# A nanobody against the helical face of a Desulfurella DUF374 protein

A tyrosine stands out on this largely helical face of the DUF374 domain-containing protein from Desulfurella, meeting both the framework and CDR3 of the starting nanobody. Every structure and binding outcome described here is computed rather than measured.

Target sequence: MIPFVFYVFLRFYRLFLRIKIAQEYPIKSINTPIIYAFWHESILFLPFVYLGNNLNILISTHKDGKLASDVIRYFKMGTIGGSVNRNPKKAFLEMIRLIKTQGCDIGITPDGPKGPRRKAKLGVLELAYLSGYPIVPIAFEPSNAWRLNSWDKFVVPKPLSTLTFIYKEPIYVKSKEEITEKVIELENKLNNA

Starting nanobody: EVQVVESGGGLVQPGGSLRLSCAASGFTLGGDDIVMGWYRQAPGNQHERVAIIIPGDFTNYPDSVKGRFTISRDNAKNTGYLQMNSLKSEDTAVYYCAAWEIGDLKPEYWGQGTQVTVSS

The predicted pose of the binder on its target:
């Protein structure tokens, strides 16, 4: 099956990469569910650096949603937005339900599914506001990579290179008014600024 | 025209209880994508969220009121409520109801506020 072959390929390819995880904030000190945010460009090897045990990732592609979901399942993770991918409101409601009923972490690419590259949409901040749970941005620094000619300049790390993932300080959203200010903070942290 | 209107404020002694109501008109509070919240503002302070009810009827409260305040909504009456128990002098504020549909660029509907005073 193609999802399993791709999963095995990723695990094999991983052996030729040096993956480093840095924490600018001790993530274990957060006793609530966490909303992880990361740029769409950085997702290829992101499953290897998840530090928790119960993650659901928003999958927003309509034609490749099943493939992505099947691959993520091999990493023992859940997905959101498969059959409801074309209806963003339903995907948002599902994220609320999961984070509140299962106490799981949520993973989101704020610039997806169609960009613009590195411009965060407000939905992740609304989720943080409504749930009361923090966003932890994950910045990404490849030492050497190919970049696809795509809207997100998707990163494929070259063999024998170093990938550094940086868990940034959490962002809490305490009022709806501060969402527009906090989106800038999120973008800065994701860009490792 | 869409409106939310608070009622039920007043003067109460410490340790007492009060129930605030938020009557909605022009939209349905019971929609599966509707958020409702209660907020307060004391003189000289920024406003603070004290309760929120979100889709799926999940609720969230800050530590300052958790266990004492309860948000609910009655879809048949198109009315939200804030039950406030074990009131303290620091709960004295103008209380506001707000409601909106989830999503970008959706308008927020705020009430005029109702005064709650906790004093012996």
């Amino acid at each position: 099956m193609i999802p399993f072959v791709f999963y095995v390929f990723l695990r094999f390819y991983r052996l030729f990469l040096r993956i480093k995880i840095a924490q600018e904030y001790p993530i274990k000190s957060i006793n609530t569910p966490i909303i992880y945010a990361f740029w769409h460009e950085s997702i290829l090897f992101l499953p290897f650096v998840y530090l928790g045990n119960n993650l659901n990732i928003l999958i927003s592609t309509h034609k490749d949603g099943k493939l992505a979901s099947d691959v993520i399942r091999y990493f023992k993770m859940g997905t959101i937005g498969g059959s409801v991918n074309r209806n963003p409101k339903k995907a948002f409601l599902e994220m609320i339900r999961l984070i509140k009923t299962q106490g799981c972490d949520i993973g989101i690419t704020p610039d997806g599914p169609k960009g613009p590259r590195r411009k965060a949409k407000l939905g992740v901040l609304e989720l943080a506001y409504l749930s009361g749970y923090p966003i932890v941005p994950i910045a990404f620094e490849p030492s050497n990579a190919w970049r696809l000619n795509s809207w997100d300049k998707f990163v494929v790390p070259k063999p024998l290179s170093t990938l550094t993932f940086i868990y940034k300080e959490p962002i809490y959203v305490k009022s709806k008014e501060e969402i527009t200010e906090k989106v800038i903070e999120l973008e800065n942290k994701l860009n490792n600024a | 025209e869409v409106q939310v209107v608070e009622s039920g404020g007043g003067l109460v002694q410490p340790g007492g209880s009060l129930r605030l109501s938020c009557a909605a008109s022009g939209f349905t509070l019971g929609g599966d994508d509707i958020v409702m919240g209660w907020y307060r503002q004391a003189p000289g302070n920024q406003h603070e969220r004290v309760a929120i009810i979100i889709p799926g009827d999940f609720t969230n409260y800050p530590d300052s009121v958790k266990g004492r305040f309860t948000i609910s909504r009655d879809n048949a009456k198109n009315t939200g409520y804030l039950q406030m128990n074990s009131l303290k002098s620091e709960d004295t504020a103008v209380y506001y109801c707000a409601a909106w549909e989830i999503g970008d660029l959706k308008p927020e509907y705020w009430g005029q506020g109702t005064q709650v005073t906790v004093s012996s």

Numbering is sequential along each chain and follows no antibody scheme. The tyrosine is target Tyr129, contacted by binder Tyr39, Arg49 and Trp100. Each candidate carries substitutions in the binder and is compared with the reference, the best design so far.

## The CDR loops along the helices

Candidate 1 combines p.Phe58Trp, p.Thr59Ile and p.Ile102Thr. In CDR2, Phe58 rests against target Lys100 and Thr101 while Thr59 grazes Lys100. In CDR3, Ile102 lies against target Lys89, Phe92 and Leu93. The predicted effect on affinity is severely detrimental. No reliable complex emerges, and the loss cannot be assigned to any one substitution.

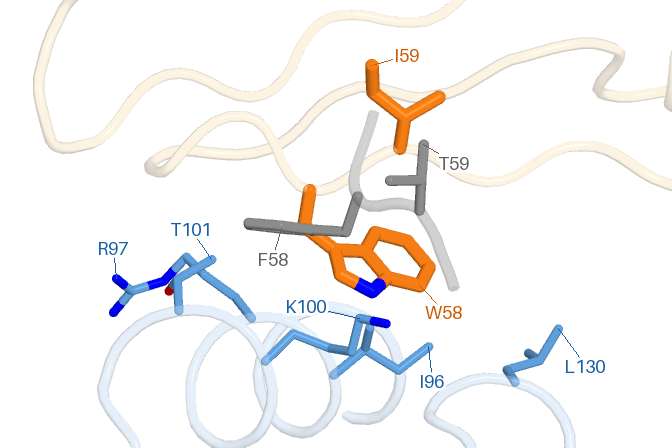
Substitutions p.Phe58Trp and p.Thr59Ile, with old side chains in gray, new ones in orange, and target residues including Lys100 and Thr101 in blue. Each close-up shows one of several predicted models, with close polar atoms joined by dashes; some don't hold up in repeat predictions, and the text doesn't count them.

Candidate 2 makes p.Asp33Thr in CDR1, where the aspartate lies against target Lys89 and forms a salt bridge with it. Set against the reference, this variant is a weaker predicted binder. Threonine hardly reaches the lysine, and contacts lapse between binder Ile102 and target Lys89 and between binder Pro55 and target Ile96. The charge pair probably helps seat the neighbouring loops.

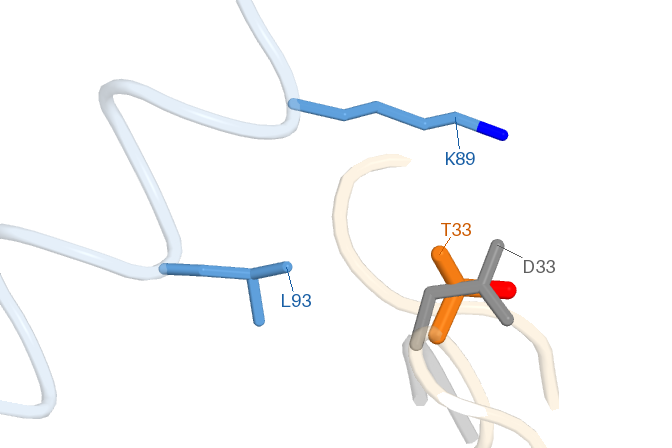
Substitution p.Asp33Thr beside target Lys89 and Leu93.

Candidate 3 alters CDR3 with p.Trp100His, p.Ile102Trp and p.Asp104Trp. Binder Trp100 contacts target Tyr129 and Lys176, Ile102 covers the patch around target Phe92, and Asp104 touches target Leu122 near the like-charged Glu126. The expected consequence for complex formation is a large loss. The binder cannot be placed with confidence. Crowding by the new tryptophans is plausible, but so is loss of the original tryptophan's packing.

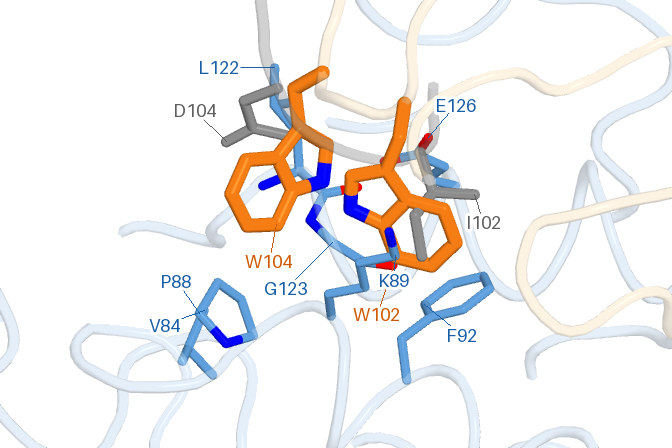
Substitutions p.Ile102Trp and p.Asp104Trp near target Lys89, Phe92, Leu122 and Glu126.

## CDR3 and its neighbouring contacts

Candidate 4 introduces p.Leu105Phe in CDR3, where leucine has no consistent contact with the target. Judged against the reference, it confers improved predicted binding and is carried forward. The ring settles among target Leu122, Leu125, Glu126, Tyr129, Lys176 and Ile179. Binder Asp104 gains a backbone hydrogen bond to target Glu126, although binder Pro55 leaves target Ile96. The larger, flat side chain likely fills a partly hydrophobic recess that leucine leaves open.

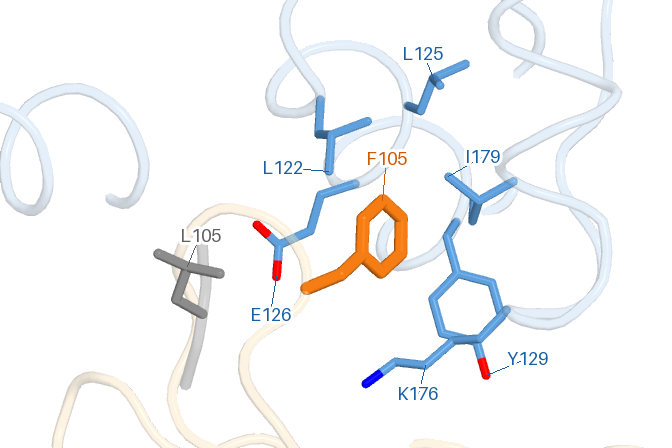
Substitution p.Leu105Phe among target Leu122, Tyr129, Lys176 and Ile179, with the old binder laid onto the new pose.

Candidate 5 carries p.Ile102Tyr alone, replacing the CDR3 side chain that meets target Lys89, Phe92 and Leu93. Its modelled effect on affinity is strongly detrimental. There is no trustworthy pose from which to read contacts, though the long, polar-tipped ring may fit poorly where a compact hydrocarbon sits.

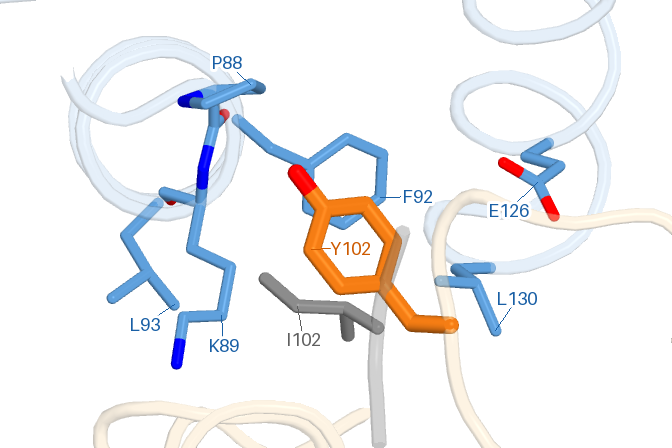
Substitution p.Ile102Tyr near target Lys89, Phe92, Leu93 and Leu130.

Candidate 6 makes p.Phe58Gln, at the CDR2 ring lying on target Lys100 and Thr101. This variant is expected to be a weaker binder than the reference. Glutamine touches the same residues, so the contacts alone do not explain the decline. An aromatic face may cover their nonpolar portions better than a flexible amide does.

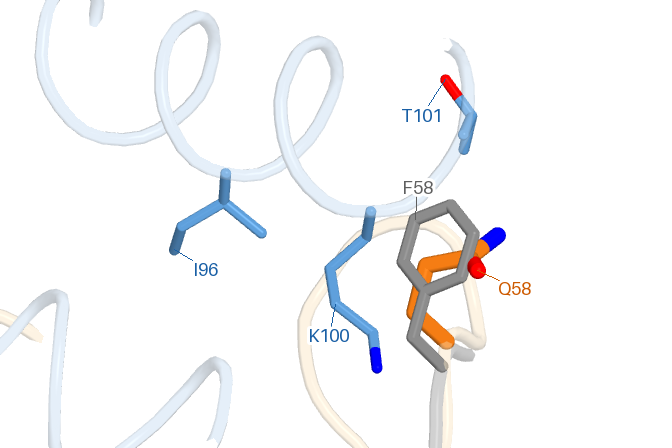
Substitution p.Phe58Gln beside target Ile96, Lys100 and Thr101.

Candidate 7 joins p.Asp33Asn, p.Trp100Tyr and p.Phe105Met. The original residues respectively pair with target Lys89, lean on target Tyr129 and Lys176, and fill the recess beside target Leu122. For complex formation, the predicted consequence is a large loss.

Binder Asn33 only brushes target Lys89, and Met105 keeps just target Leu122 and Ile179. Binder Tyr100 retains the tryptophan's partners and adds target Leu130, while binder Asn60 loses hydrogen bonds to target Lys100 and Leu130. The missing salt bridge and emptier recess probably both contribute, in unknown shares.

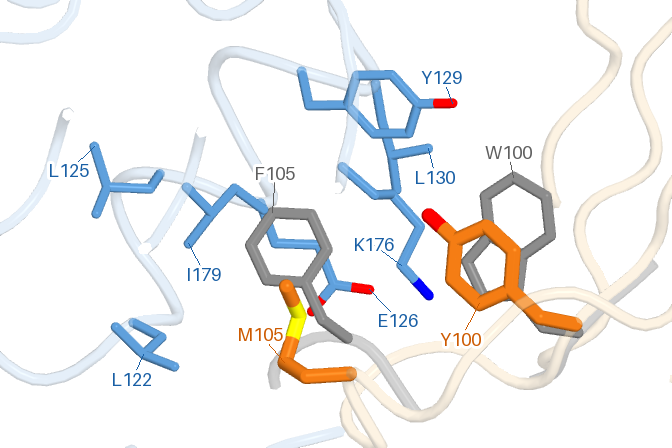
Substitutions p.Phe105Met and p.Trp100Tyr near target Leu122, Tyr129, Leu130 and Lys176.

## The CDR2 flanks and the middle of CDR3

Candidate 8 places p.Ile52Trp in CDR2, where isoleucine skims target Tyr129 and Leu130. Judged against the reference, it confers essentially no change in predicted binding and is not retained. Tryptophan lies against target Leu130 and hydrogen bonds to its backbone, and binder Ile54 reaches target Lys100. However, binder Asn60 loses its bonds to the target backbone, and binder Asp104 leaves target Leu122. The gains and losses may cancel.

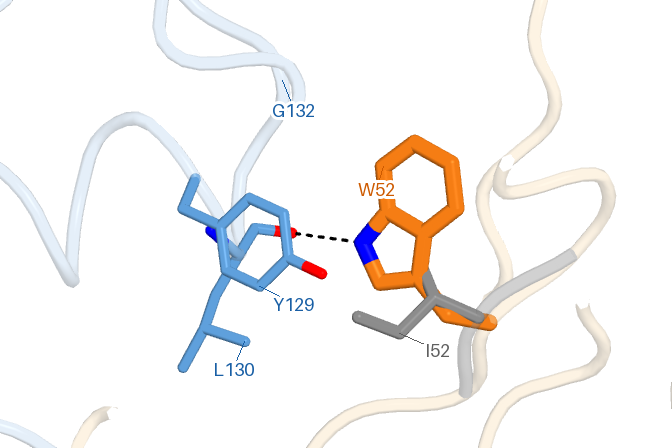
Substitution p.Ile52Trp beside target Tyr129, Leu130 and Gly132.

Candidate 9 makes p.Glu101Pro, at a CDR3 glutamate that forms a salt bridge with target Lys89. No appreciable effect on affinity is expected, and the reference stands. Proline makes no lasting target contact. This bridge therefore appears dispensable, perhaps because binder Asp33 pairs with the same lysine.

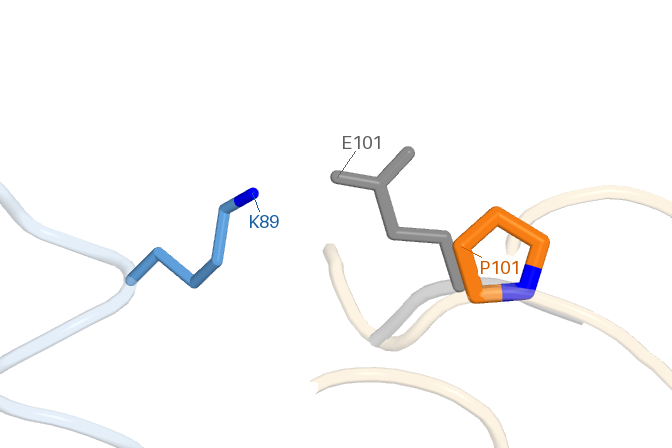
Substitution p.Glu101Pro beside target Lys89.

Candidate 10 takes p.Phe105Met alone, replacing the ring held between target Leu122, Tyr129, Ile179 and their neighbours. Set against the reference, the variant is computed to be a weaker binder. Methionine finds no stable contact here, and binder Asp104 loses both its packing against target Leu122 and its backbone bond to Glu126. Together with candidate 7, this suggests that a flexible chain holds the recess less well than a rigid ring.

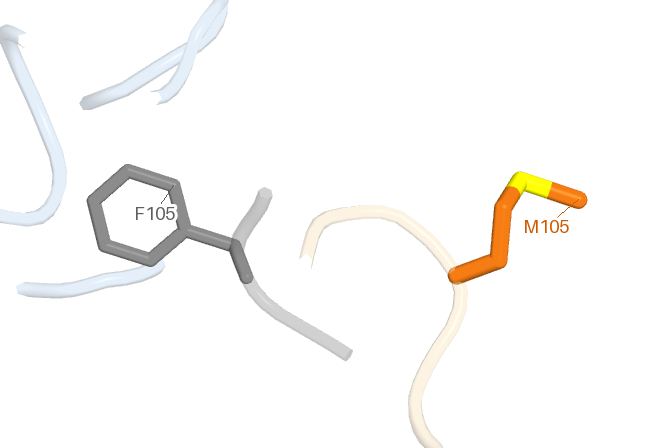
Substitution p.Phe105Met, with the old binder laid onto the new pose and no target residue close enough to draw.

Candidate 11 introduces p.Asn60Glu in CDR2. The asparagine hydrogen bonds to target Lys100 and to the backbone of target Leu130 and Ser131. The modelled consequence for complex formation is no real difference, so asparagine stays. Glutamate forms a salt bridge with target Lys100 and rests against Ser131, apparently an even exchange for the hydrogen bonds.

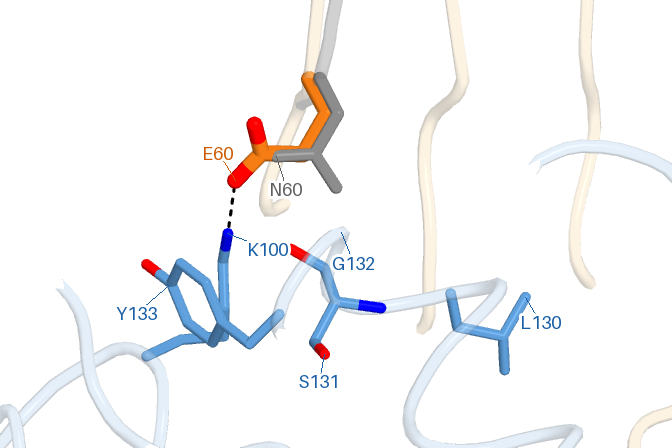
Substitution p.Asn60Glu near target Lys100, Leu130 and Ser131.

Candidate 12 combines p.Ile102Ser, p.Gly103Asn and p.Phe105Ile in CDR3. Binder Ile102 covers the patch around target Phe92, the Gly103 backbone bonds to target Glu126, and Phe105 occupies the recess. Relative to the reference, the combination confers greatly diminished predicted binding. No dependable pose results. Shrinking both hydrophobic side chains is a plausible cause, although the change at position 103 may also matter.

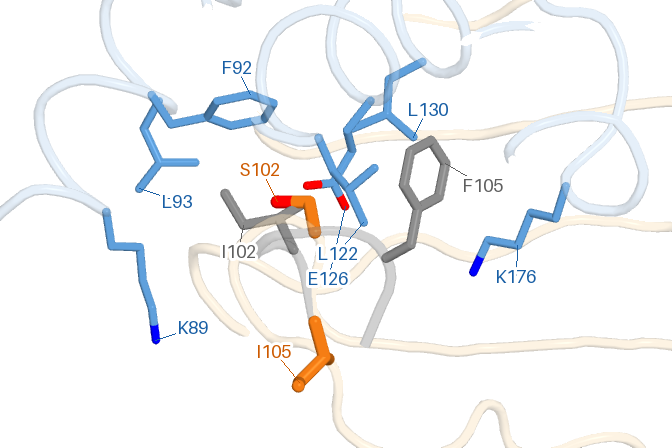
Substitutions p.Phe105Ile and p.Ile102Ser near target Phe92, Leu93, Leu122 and Glu126, with the variant laid onto the earlier design's pose.

## The edges of the site

Candidate 13 brings together p.Asn60Asp, p.Gly103Leu and p.Pro107Lys. Binder Asn60 bonds to target Lys100, Leu130 and Ser131, Gly103 bonds through its backbone to target Glu126, and Pro107 in CDR3 has no persistent contact. The predicted effect on affinity is beneficial, and all three substitutions enter the reference.

Binder Leu103 keeps the backbone bond and adds packing against target Pro88, Lys89 and Phe92, whereas Asp60 and Lys107 only graze target Ser131 and Lys176, respectively. Binder Trp100 gains a hydrogen bond to target Glu126, and binder Asp104 leaves target Leu122 and shifts its backbone bond from Glu126 to Lys176. The added hydrophobic cover is a plausible explanation, but no candidate isolates it.

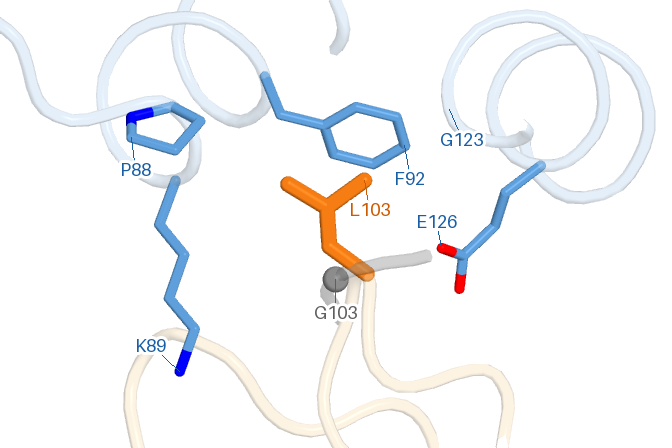
Substitution p.Gly103Leu beside target Pro88, Lys89, Phe92 and Glu126.

Candidate 14 makes p.Asp32Arg in CDR1 with p.Pro55Thr and p.Phe58Arg in CDR2. Binder Asp32 lightly touches target Leu93, Pro55 rests on that same leucine, and Phe58 now spans target Ile96, Arg97, Lys100 and Thr101. Set against the reference, this variant is a far weaker predicted binder. Its placement is too uncertain to yield contacts. The arginines may be repelled by this basic helix, and nonpolar packing may be lost, but these causes cannot be separated.

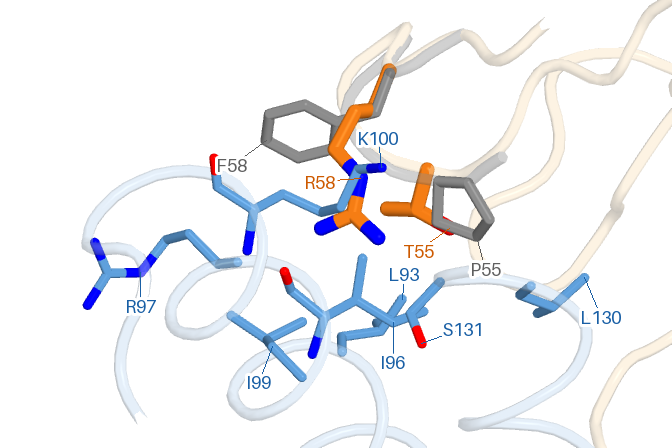
Substitutions p.Phe58Arg and p.Pro55Thr near target Leu93, Ile96, Arg97 and Lys100, with the variant laid onto the earlier design's pose.

Candidate 15 introduces p.Glu108Asp in CDR3, where glutamate forms a salt bridge with target Lys176 but lies near the like-charged Glu177. The computed consequence for complex formation is a gain, and the substitution is kept. Aspartate preserves the bridge and also packs against the lysine. Binder Phe105 gains a backbone bond to target Lys176 and renews contact with Ile179, while binder Asp104 loses its bond to that lysine and binder Phe58 leaves target Arg97. The shorter acid may position the lysine better while easing repulsion from target Glu177.

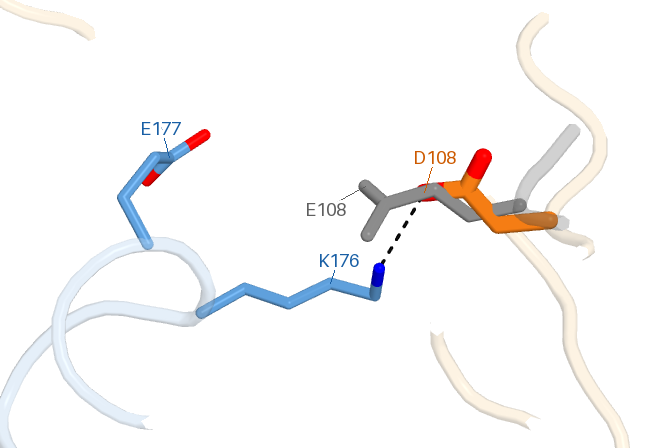
Substitution p.Glu108Asp beside target Lys176 and Glu177.

## The whole interface

Candidate 15 is the best design overall, carrying p.Asn60Asp, p.Gly103Leu, p.Leu105Phe, p.Pro107Lys and p.Glu108Asp. Its predicted binding is far better than that of the starting nanobody, and its interface is modelled with confidence.

Final nanobody: EVQVVESGGGLVQPGGSLRLSCAASGFTLGGDDIVMGWYRQAPGNQHERVAIIIPGDFTDYPDSVKGRFTISRDNAKNTGYLQMNSLKSEDTAVYYCAAWEILDFKKDYWGQGTQVTVSS

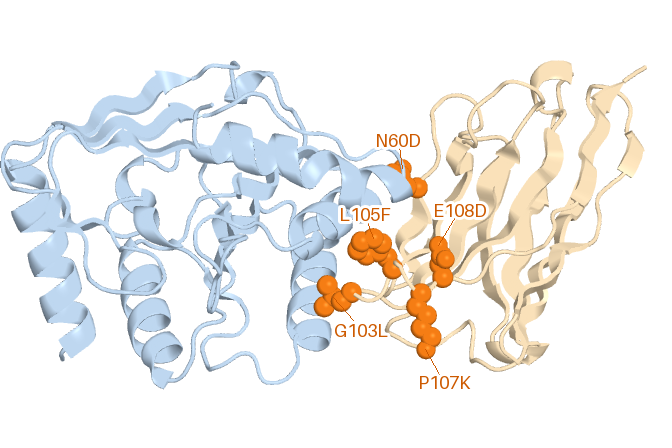
The final complex, with the target in pale blue, the binder in pale orange, and side chains that differ from the start as orange spheres.

The predictions favor a well-fitted hydrophobic CDR3. That means phenylalanine at binder position 105, in the recess by target Leu122 and Ile179, and compact isoleucine at 102, against target Phe92 and Leu93. Leucine at 103 extends this surface, though its support comes only from a combination. In CDR2, phenylalanine at 58 suits target Lys100 and Thr101. Binder Tyr39, Arg49 and Trp100 still surround target Tyr129, but none is tested alone.

The predictions also favor acids flanking this core, with aspartate at binder position 33 facing target Lys89 and aspartate at 108 facing target Lys176. Binder positions 52, 60 and 101 appear more tolerant. The changes to avoid are removing the charge at 33 and placing glutamine at 58, tyrosine at 102 or methionine at 105. Binder Ile102 deserves particular care, since every candidate that replaces it, alone or in combination, loses a reliable predicted pose.